Mutating a helical minibinder against Cmr5

The starting design was a 92-residue minibinder that lay with its first two helices against a mostly helical face of Cmr5, a type III-B CRISPR-associated protein from Aquificota. All structures and changes in binding here came from computation on predicted interfaces, and none was measured.

Target sequence: MKSKLQEIASFAYDCVKEVVEVKDKDLKEKYYSHARELPSMIVHNGLLTTCAFIRSKKNDEAWKKIEEHIKRYLKEIEIKEKEAEGKQVDSLVKFFSGLDLKGYRLYTRKVLYFAQWLKRVAEGELKYEEQAE

Starting binder: NKEKLKEEGMKVLQEFAKKAKKVKKKLEKEYLKTKDEDLLDEYWEIQKLNIKLVAEFSDIVDKLDDEEDLAKQYDLLYELMAEARREIKSLR

In silico complex, binder last:
């Protein structure tokens, strides 16, 4: 069985692979850009506010894809054993706002680690030339 | 319009989050030096306020997007932004 850290990295790779195989160039470029910004957003604005920002971007298909990937990460990697206890992750804001301080800080670190892997893998797998800006 | 107001609300929440993070970091550093439990309580109060503001914003945006009770939701959004702005000024 893979270590938890290897499992998270493998899951991030699978998420990015889905985007690599899409034919929509605009989606790929936006996902690349957003995945690279995501760790910084979490560090500077915190997990909750970052999730609210992403949700507010309903017309950005790449942000919707990133939101979906975070939800799946939580469901399949971090809380899958609790499915019998009832809740799917329907809203990131609702899920994280229901945590106590210890849980919120723990999940911030977990999601940040996942986001760092999304960035790393996107930089490697979405090989389109990076813009100098 | 609806999209402009949602955008303004998000900007206020981002400003709060940035200032709150700065204050929480100072409280954490001082707690580690002194072990003063009141500092940890202040940290938690700021976090609970952030949770409240973000959760209320999310609910308002959901109802605005579903076009439910727009006049009420606009009023609630203006009230939320005013509260957030007051809390930004009180941080320190």
């Amino acid at each position: 069985m893979k270590s938890k850290l290897q499992e998270i990295a493998s899951f991030a790779y699978d998420c990015v692979k889905e985007v690599v195989e899409v034919k929509d160039k605009d989606l790929k470029e936006k996902y690349y850009s957003h995945a690279r910004e995501l760790p910084s957003m979490i560090v500077h604005n915190g997990l909750l506010t970052t999730c609210a920002f992403i949700r507010s971007k309903k017309n950005d298909e790449a942000w919707k894809k990133i939101e979906e990937h975070i939800k799946r990460y939580l469901k399949e990697i971090e809380i899958k054993e609790k499915e019998a206890e009832g809740k799917q992750v329907d809203s990131l804001v609702k899920f994280f706002s229901g945590l106590d301080l210890k849980g919120y800080r723990l999940y911030t670190r977990k999601v940040l680690y996942f986001a760092q892997w999304l960035k790393r893998v996107a930089e490697g797998e979405l090989k389109y030339e990076e813009q100098a800006e | 319009n609806k999209e402009k107001l949602k955008e303004e609300g998000m900007k206020v929440l981002q400003e709060f989050a940035k200032k709150a993070k700065k204050v929480k970091k100072k409280l954490e550093k001082e707690y580690l030096k002194t072990k003063d439990e009141d500092l940890l309580d202040e940290y938690w109060e700021i976090q609970k306020l952030n949770i409240k503001l973000v959760a209320e914003f999310s609910d308002i945006v959901d109802k605005l997007d579903d076009e439910e009770d727009l006049a009420k939701q606009y009023d609630l959004l203006y009230e939320l932004m005013a509260e957030a702005r007051r809390e930004i000024k009180s941080l320190r």

On the binder's first helix, M10 rested on target F53, A17 sat against target N45 and T49, K21 hydrogen-bonded to the backbone of target V43, and E28 formed a salt bridge with target R105. On the second helix, Y43 and W44 covered target L101, with W44 also reaching target D100. Further along, Q47 met target Y104, I51 lay on target L48 and S97, V54 touched target V93, and D62 paired with target R55.

Each variant was made from the best design so far, called the reference, and compared with it. Mutations always refer to the binder.

Q14D ranked worse than the starting design. The glutamine, on the first helix, had only grazed target N45, T49 and F53, and with aspartate the complex could not be modelled reliably. A short, charged side chain may be a poor neighbour for the F53 ring, with no positive partner among those residues to offset the cost of shedding water.

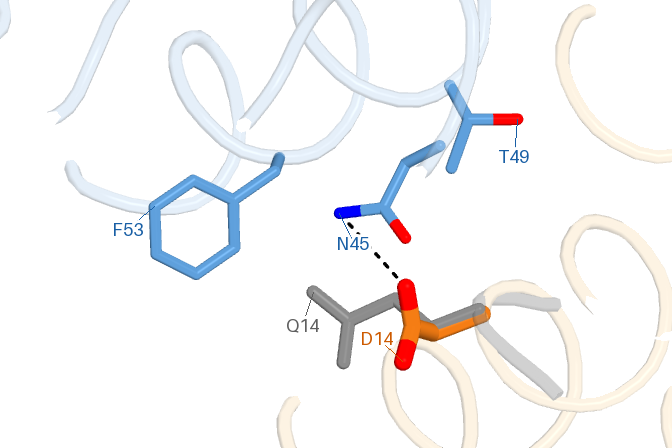
Q14D beside target N45, T49 and F53, with the old side chain in gray, the new one in orange and the target residues in blue. Only one of the repeated predictions is pictured each time, with dashes for its possible hydrogen bonds; a bond that most other predictions lack is treated as absent in the text.

M10Q was expected to reduce affinity. Methionine had laid a flexible, nonpolar chain against target F53, while the glutamine variant had no dependable placement on the target. The two side chains are similar in length, so the likely problem was putting a polar amide on an aromatic surface.

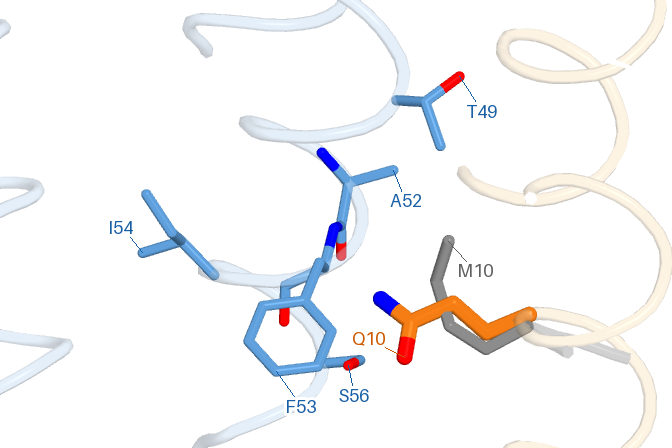
M10Q laid onto the earlier design's pose, near target A52, F53 and S56.

Q47D was expected to enhance affinity, and it became the reference. On the second helix, glutamine had leaned on target Y104, whereas aspartate formed a salt bridge with target R105. The surroundings adjusted too: binder K48 settled on target L101 and binder I51 reached target Y104. Meanwhile the binder lost the K21 hydrogen bond, the E28 salt bridge and the contact of Y43 with target L101. Placing an acid close to the arginine apparently outweighed those losses.

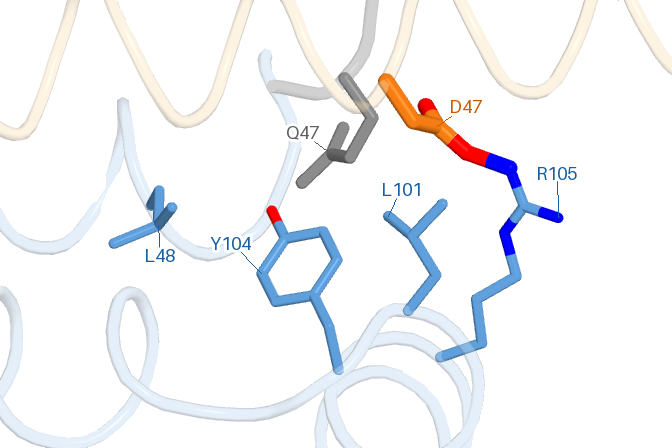
Q47D with target L48, L101, Y104 and R105.

K18Y/W44F ranked far worse. Binder K18 had been at the fringe of target H44 and N45, and W44 had been lying across target L101 and R105. The variant gave no trustworthy complex. Tyrosine adds bulk and removes a charge, while phenylalanine offers less surface than tryptophan, but the two effects could not be separated.

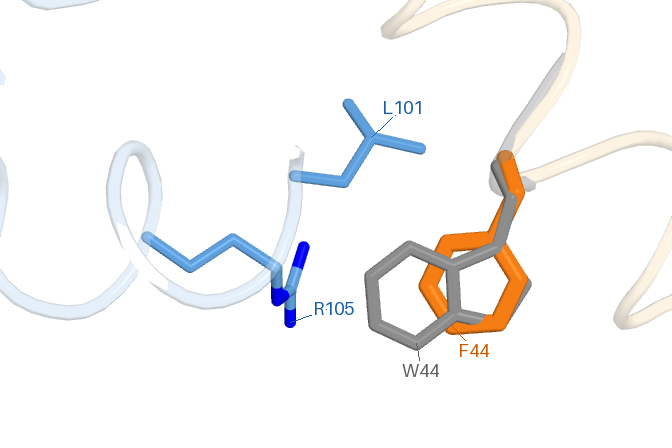
W44F next to target L101 and R105.

W44M/V54I was also expected to be a much weaker binder. It replaced the tryptophan over target L101 and R105 and enlarged the valine that now rested on target L48. Its binding mode was too uncertain to read new contacts from. Isoleucine might have crowded a snug site, or methionine might have been a poor partner for the arginine.

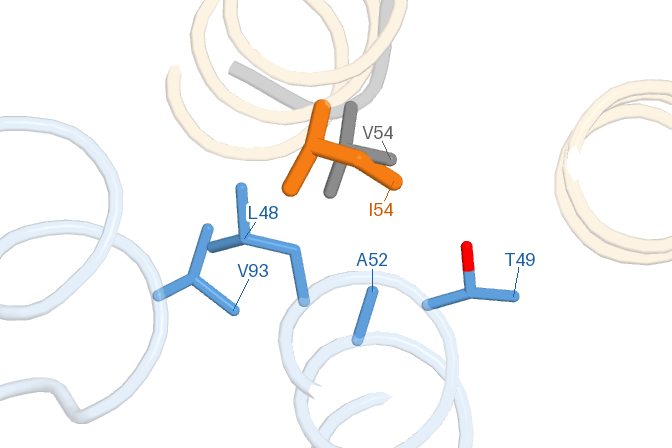
V54I among target L48, T49, A52 and V93.

K21Q/D47E ranked far better and took over as the reference. Binder K21 had been resting on target V43 and H44. Glutamine restored the hydrogen bond to the V43 backbone and fitted along target H44, N45 and G46, a stretch where a neutral amide suits the available polar groups. At binder position 47, the longer glutamate gave up aspartate's salt bridge and lay against target L101 and Y104. Target R105 still had partners, regaining its bridge to binder E28 and hydrogen-bonding to binder Y43, and binder Q14 closed onto target F53. Both helices appeared better seated, though neither mutation could be credited alone.

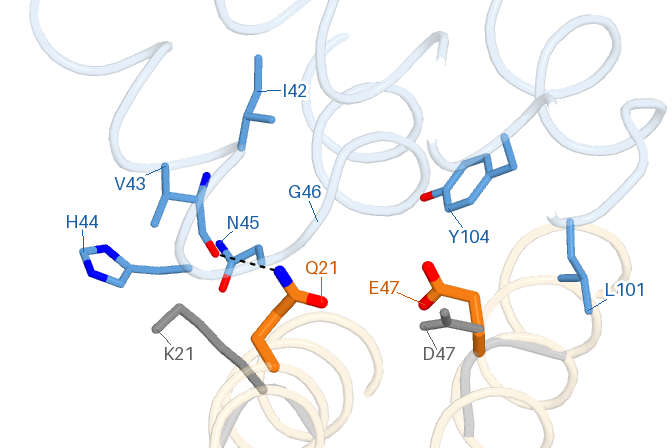
K21Q and D47E with target V43, H44, N45, G46, L101 and Y104.

L13Q/K18S/Q21L was expected to reduce affinity sharply. On the first helix, L13 had only brushed target T49, and K18 had done the same with target H44 and N45. Q21 had been closely engaged, and leucine cannot make its hydrogen bond to the target V43 backbone. With three mutations and no reliable complex, however, the drop could not be assigned to that bond.

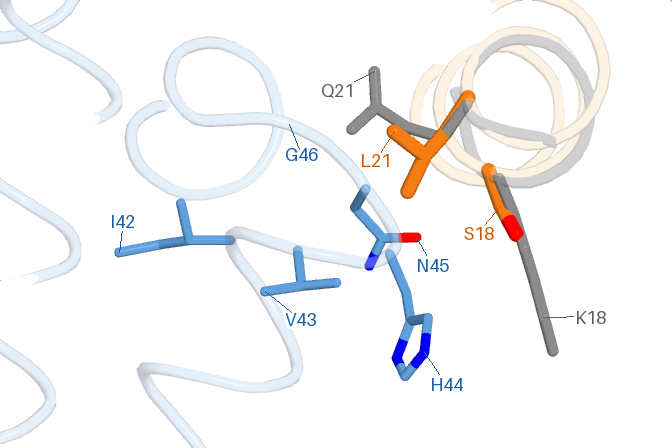
Q21L and K18S laid onto the earlier design's pose, beside target V43, H44, N45 and G46.

N1G/A17S/W44D was expected to be a stronger binder, and all three mutations were carried forward. Position 1, at the binder's N-terminus, had no lasting target contact with either residue. S17 kept alanine's fit against target N45 and T49 and added a hydrogen bond to T49 with little extra bulk. D44 still touched target L101 and replaced tryptophan's packing on target R105 with a salt bridge. Binder E47 now bridged to that arginine as well, while E28 lost its bridge and Y43 exchanged its hydrogen bond for packing. So the large aromatic at position 44 was dispensable in this setting, although the shares of serine and aspartate in the gain were unresolved.

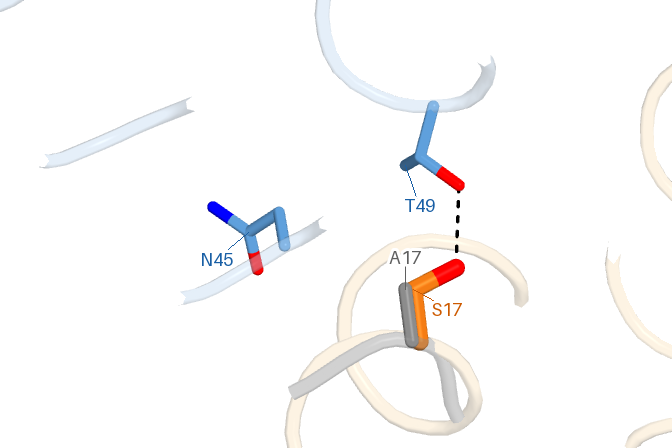
A17S against target N45 and T49.

N50D ranked about the same, so the reference stayed. This second-helix asparagine had been in marginal contact with target N45 and T49, and aspartate only skimmed T49. The similarly sized side chain found no charged partner on the target, which probably explains the indifference.

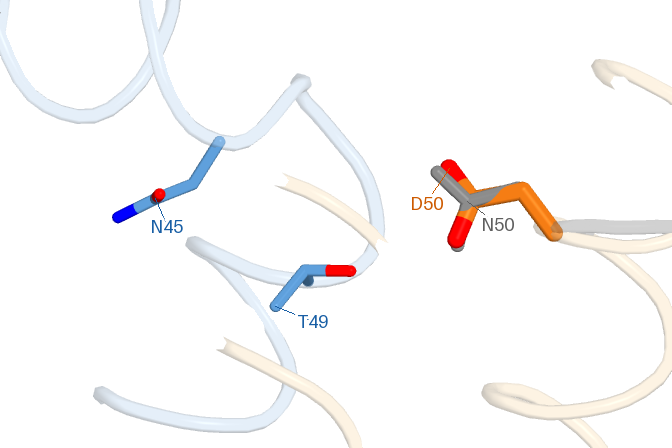
N50D near target N45 and T49.

I51L/V54T was expected to leave affinity essentially unchanged and was not kept. Leucine held isoleucine's contacts with target L48 and Y104 but lost target S97. Threonine, close to valine in shape, stayed on target L48 and T49 and added a hydrogen bond to T49. The mutations may have offset each other, or the new bond may merely have paid for burying a hydroxyl.

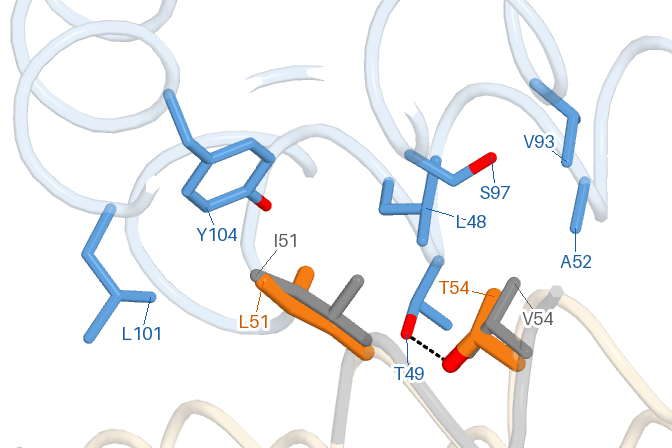
I51L and V54T with target L48, T49, S97 and Y104.

Q21M/D62L made no real difference to the ranking and was dropped. Methionine kept only the contact with target H44, giving up the backbone hydrogen bond. Near the end of the second helix, leucine lost aspartate's salt bridge to target R55 and just grazed target K94. The contacts did not explain why this cost so little, but neither polar interaction seemed essential to this reference.

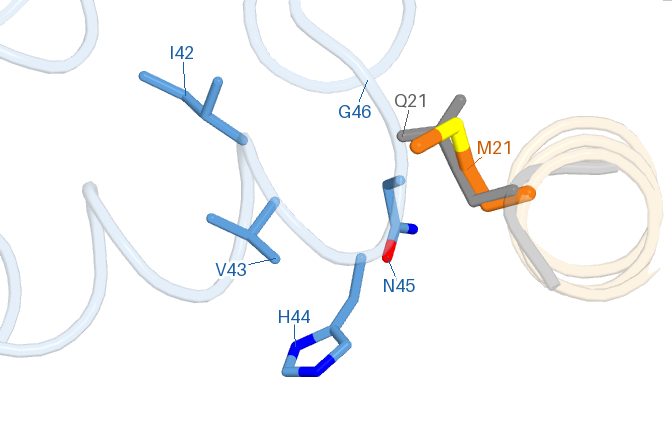
Q21M along target V43, H44, N45 and G46.

Q21N ranked level with the reference, which kept its glutamine. The shorter amide gave up the packing along target H44 to G46 but hydrogen-bonded to the backbone of both V43 and H44. That looked like an even trade.

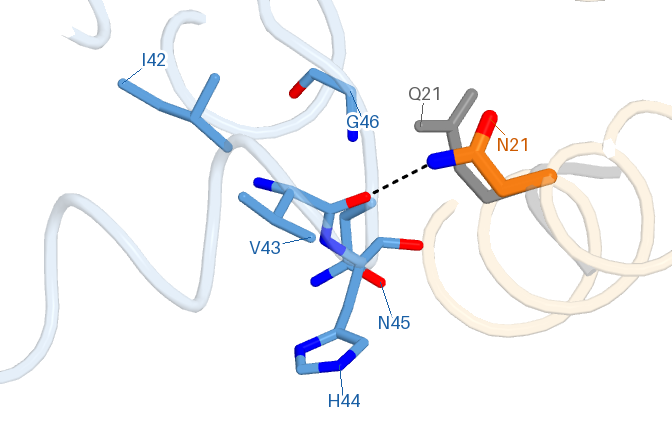
Q21N beside target V43, H44, N45 and G46.

L13F/I51V/A55L was expected to be a weaker binder. F13 remained at the edge of target T49, like the leucine before it, and V51 touched the same target L48, S97 and Y104 as isoleucine. Binder A55 had been loosely near target L48, V93 and S97, and leucine pressed on S97. No lost contact clearly accounted for the result, though the smaller valine may have filled its site less well.

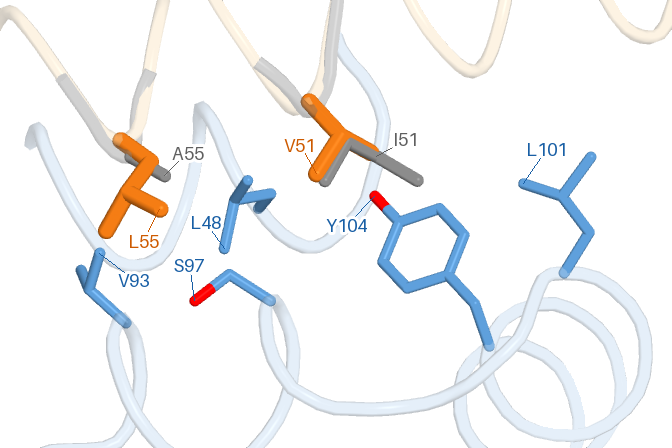
I51V and A55L with target L48, V93, S97 and Y104.

D44L/K48L ranked far worse. Both original residues had touched target L101, and D44 had also paired with target R105. In the variant the binder shifted, leaving L44 hardly touching L101 and L48 with no consistent target contact. Binder E47 lost its hold on target R105, and binder Q14 came off target F53. Adding leucines beside a target leucine did not create a hydrophobic patch, and the loss of the acidic pairing with R105 was a plausible cause.

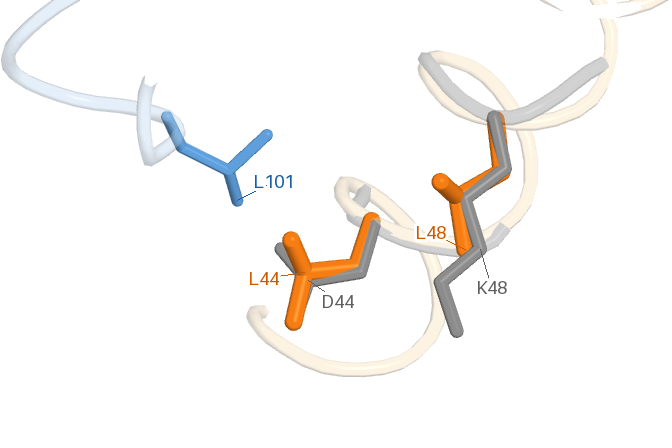
D44L and K48L near target L101, with the old binder laid onto the new pose.

L13M/K48E was expected to bind about as well as the reference and was not adopted. Methionine skimmed target T49 just as leucine had, and glutamate lay on target L101 just as lysine had. Since the charge reversal was tolerated, binder position 48 probably made its contact through the carbon stem of the side chain.

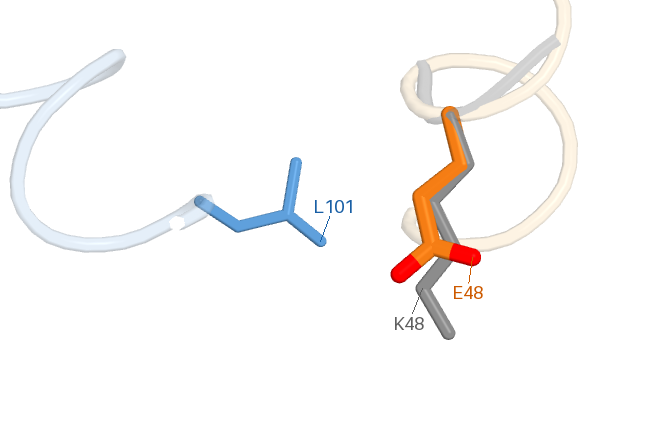
K48E against target L101.

S17D/K48I was expected to reduce affinity greatly. S17 had fitted against target N45 and T49, hydrogen-bonding to the latter, and K48 had rested on target L101. No convincing complex emerged for the variant. Aspartate may have forced charge and bulk into a tight spot, but the branched isoleucine could also have contributed.

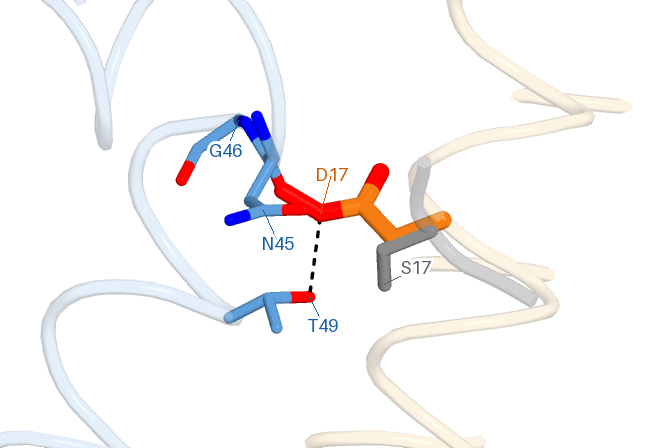
S17D beside target N45, G46 and T49.

Q14V/A55K ranked about even, leaving the reference in place. Valine only grazed target N45, T49 and F53, where glutamine had packed against F53. Lysine reached target S97 more firmly than alanine had. Elsewhere, binder M10 gained contact with target S56 and binder K18 with target N45, so small gains may have balanced the looser fit at position 14.

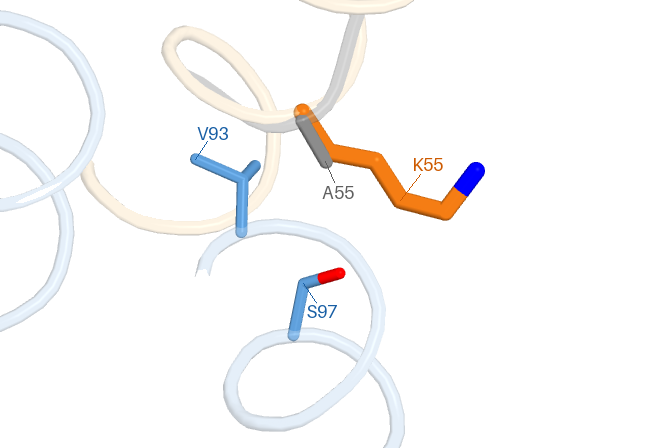
A55K near target V93 and S97.

The best design overall was the one reached with N1G/A17S/W44D. Relative to the start it carried N1G/A17S/K21Q/W44D/Q47E, had a confidently predicted interface, and was expected to be a far stronger binder.

Final binder: GKEKLKEEGMKVLQEFSKKAQKVKKKLEKEYLKTKDEDLLDEYDEIEKLNIKLVAEFSDIVDKLDDEEDLAKQYDLLYELMAEARREIKSLR

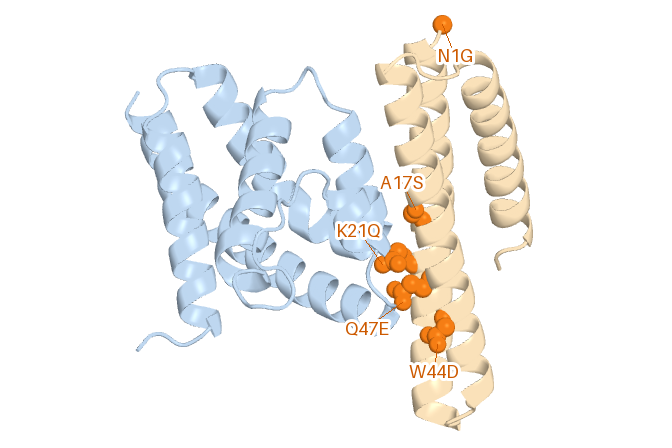
The whole final complex, with the target in pale blue, the binder in pale orange and the side chains that differ from the start as orange spheres.

On the binder's second helix, the predictions favored acidic side chains at positions 44 and 47, facing target R105 and lying against target L101 and Y104. Only Q47D showed that benefit in isolation. Beside them, they favored a long, charged residue at 48, either lysine or glutamate. Over target L48, isoleucine or leucine suited position 51, and valine or threonine suited 54. On the first helix, they favored methionine at 10 against target F53, a neutral residue at 14, and a small one at 17, where serine could bond to target T49. At 21, glutamine or asparagine met the target backbone around V43, although methionine was tolerated when paired with D62L.

The clearest things the predictions disfavored were glutamine at binder position 10 and aspartate at 14, both near target F53. Aspartate at 17, nonpolar replacements at 44 or 48, leucine at 21, isoleucine at 54 and replacements of K18 all appeared in variants that ranked far worse. Those always came with other mutations, so they are reasons for caution whose individual effects remain unknown.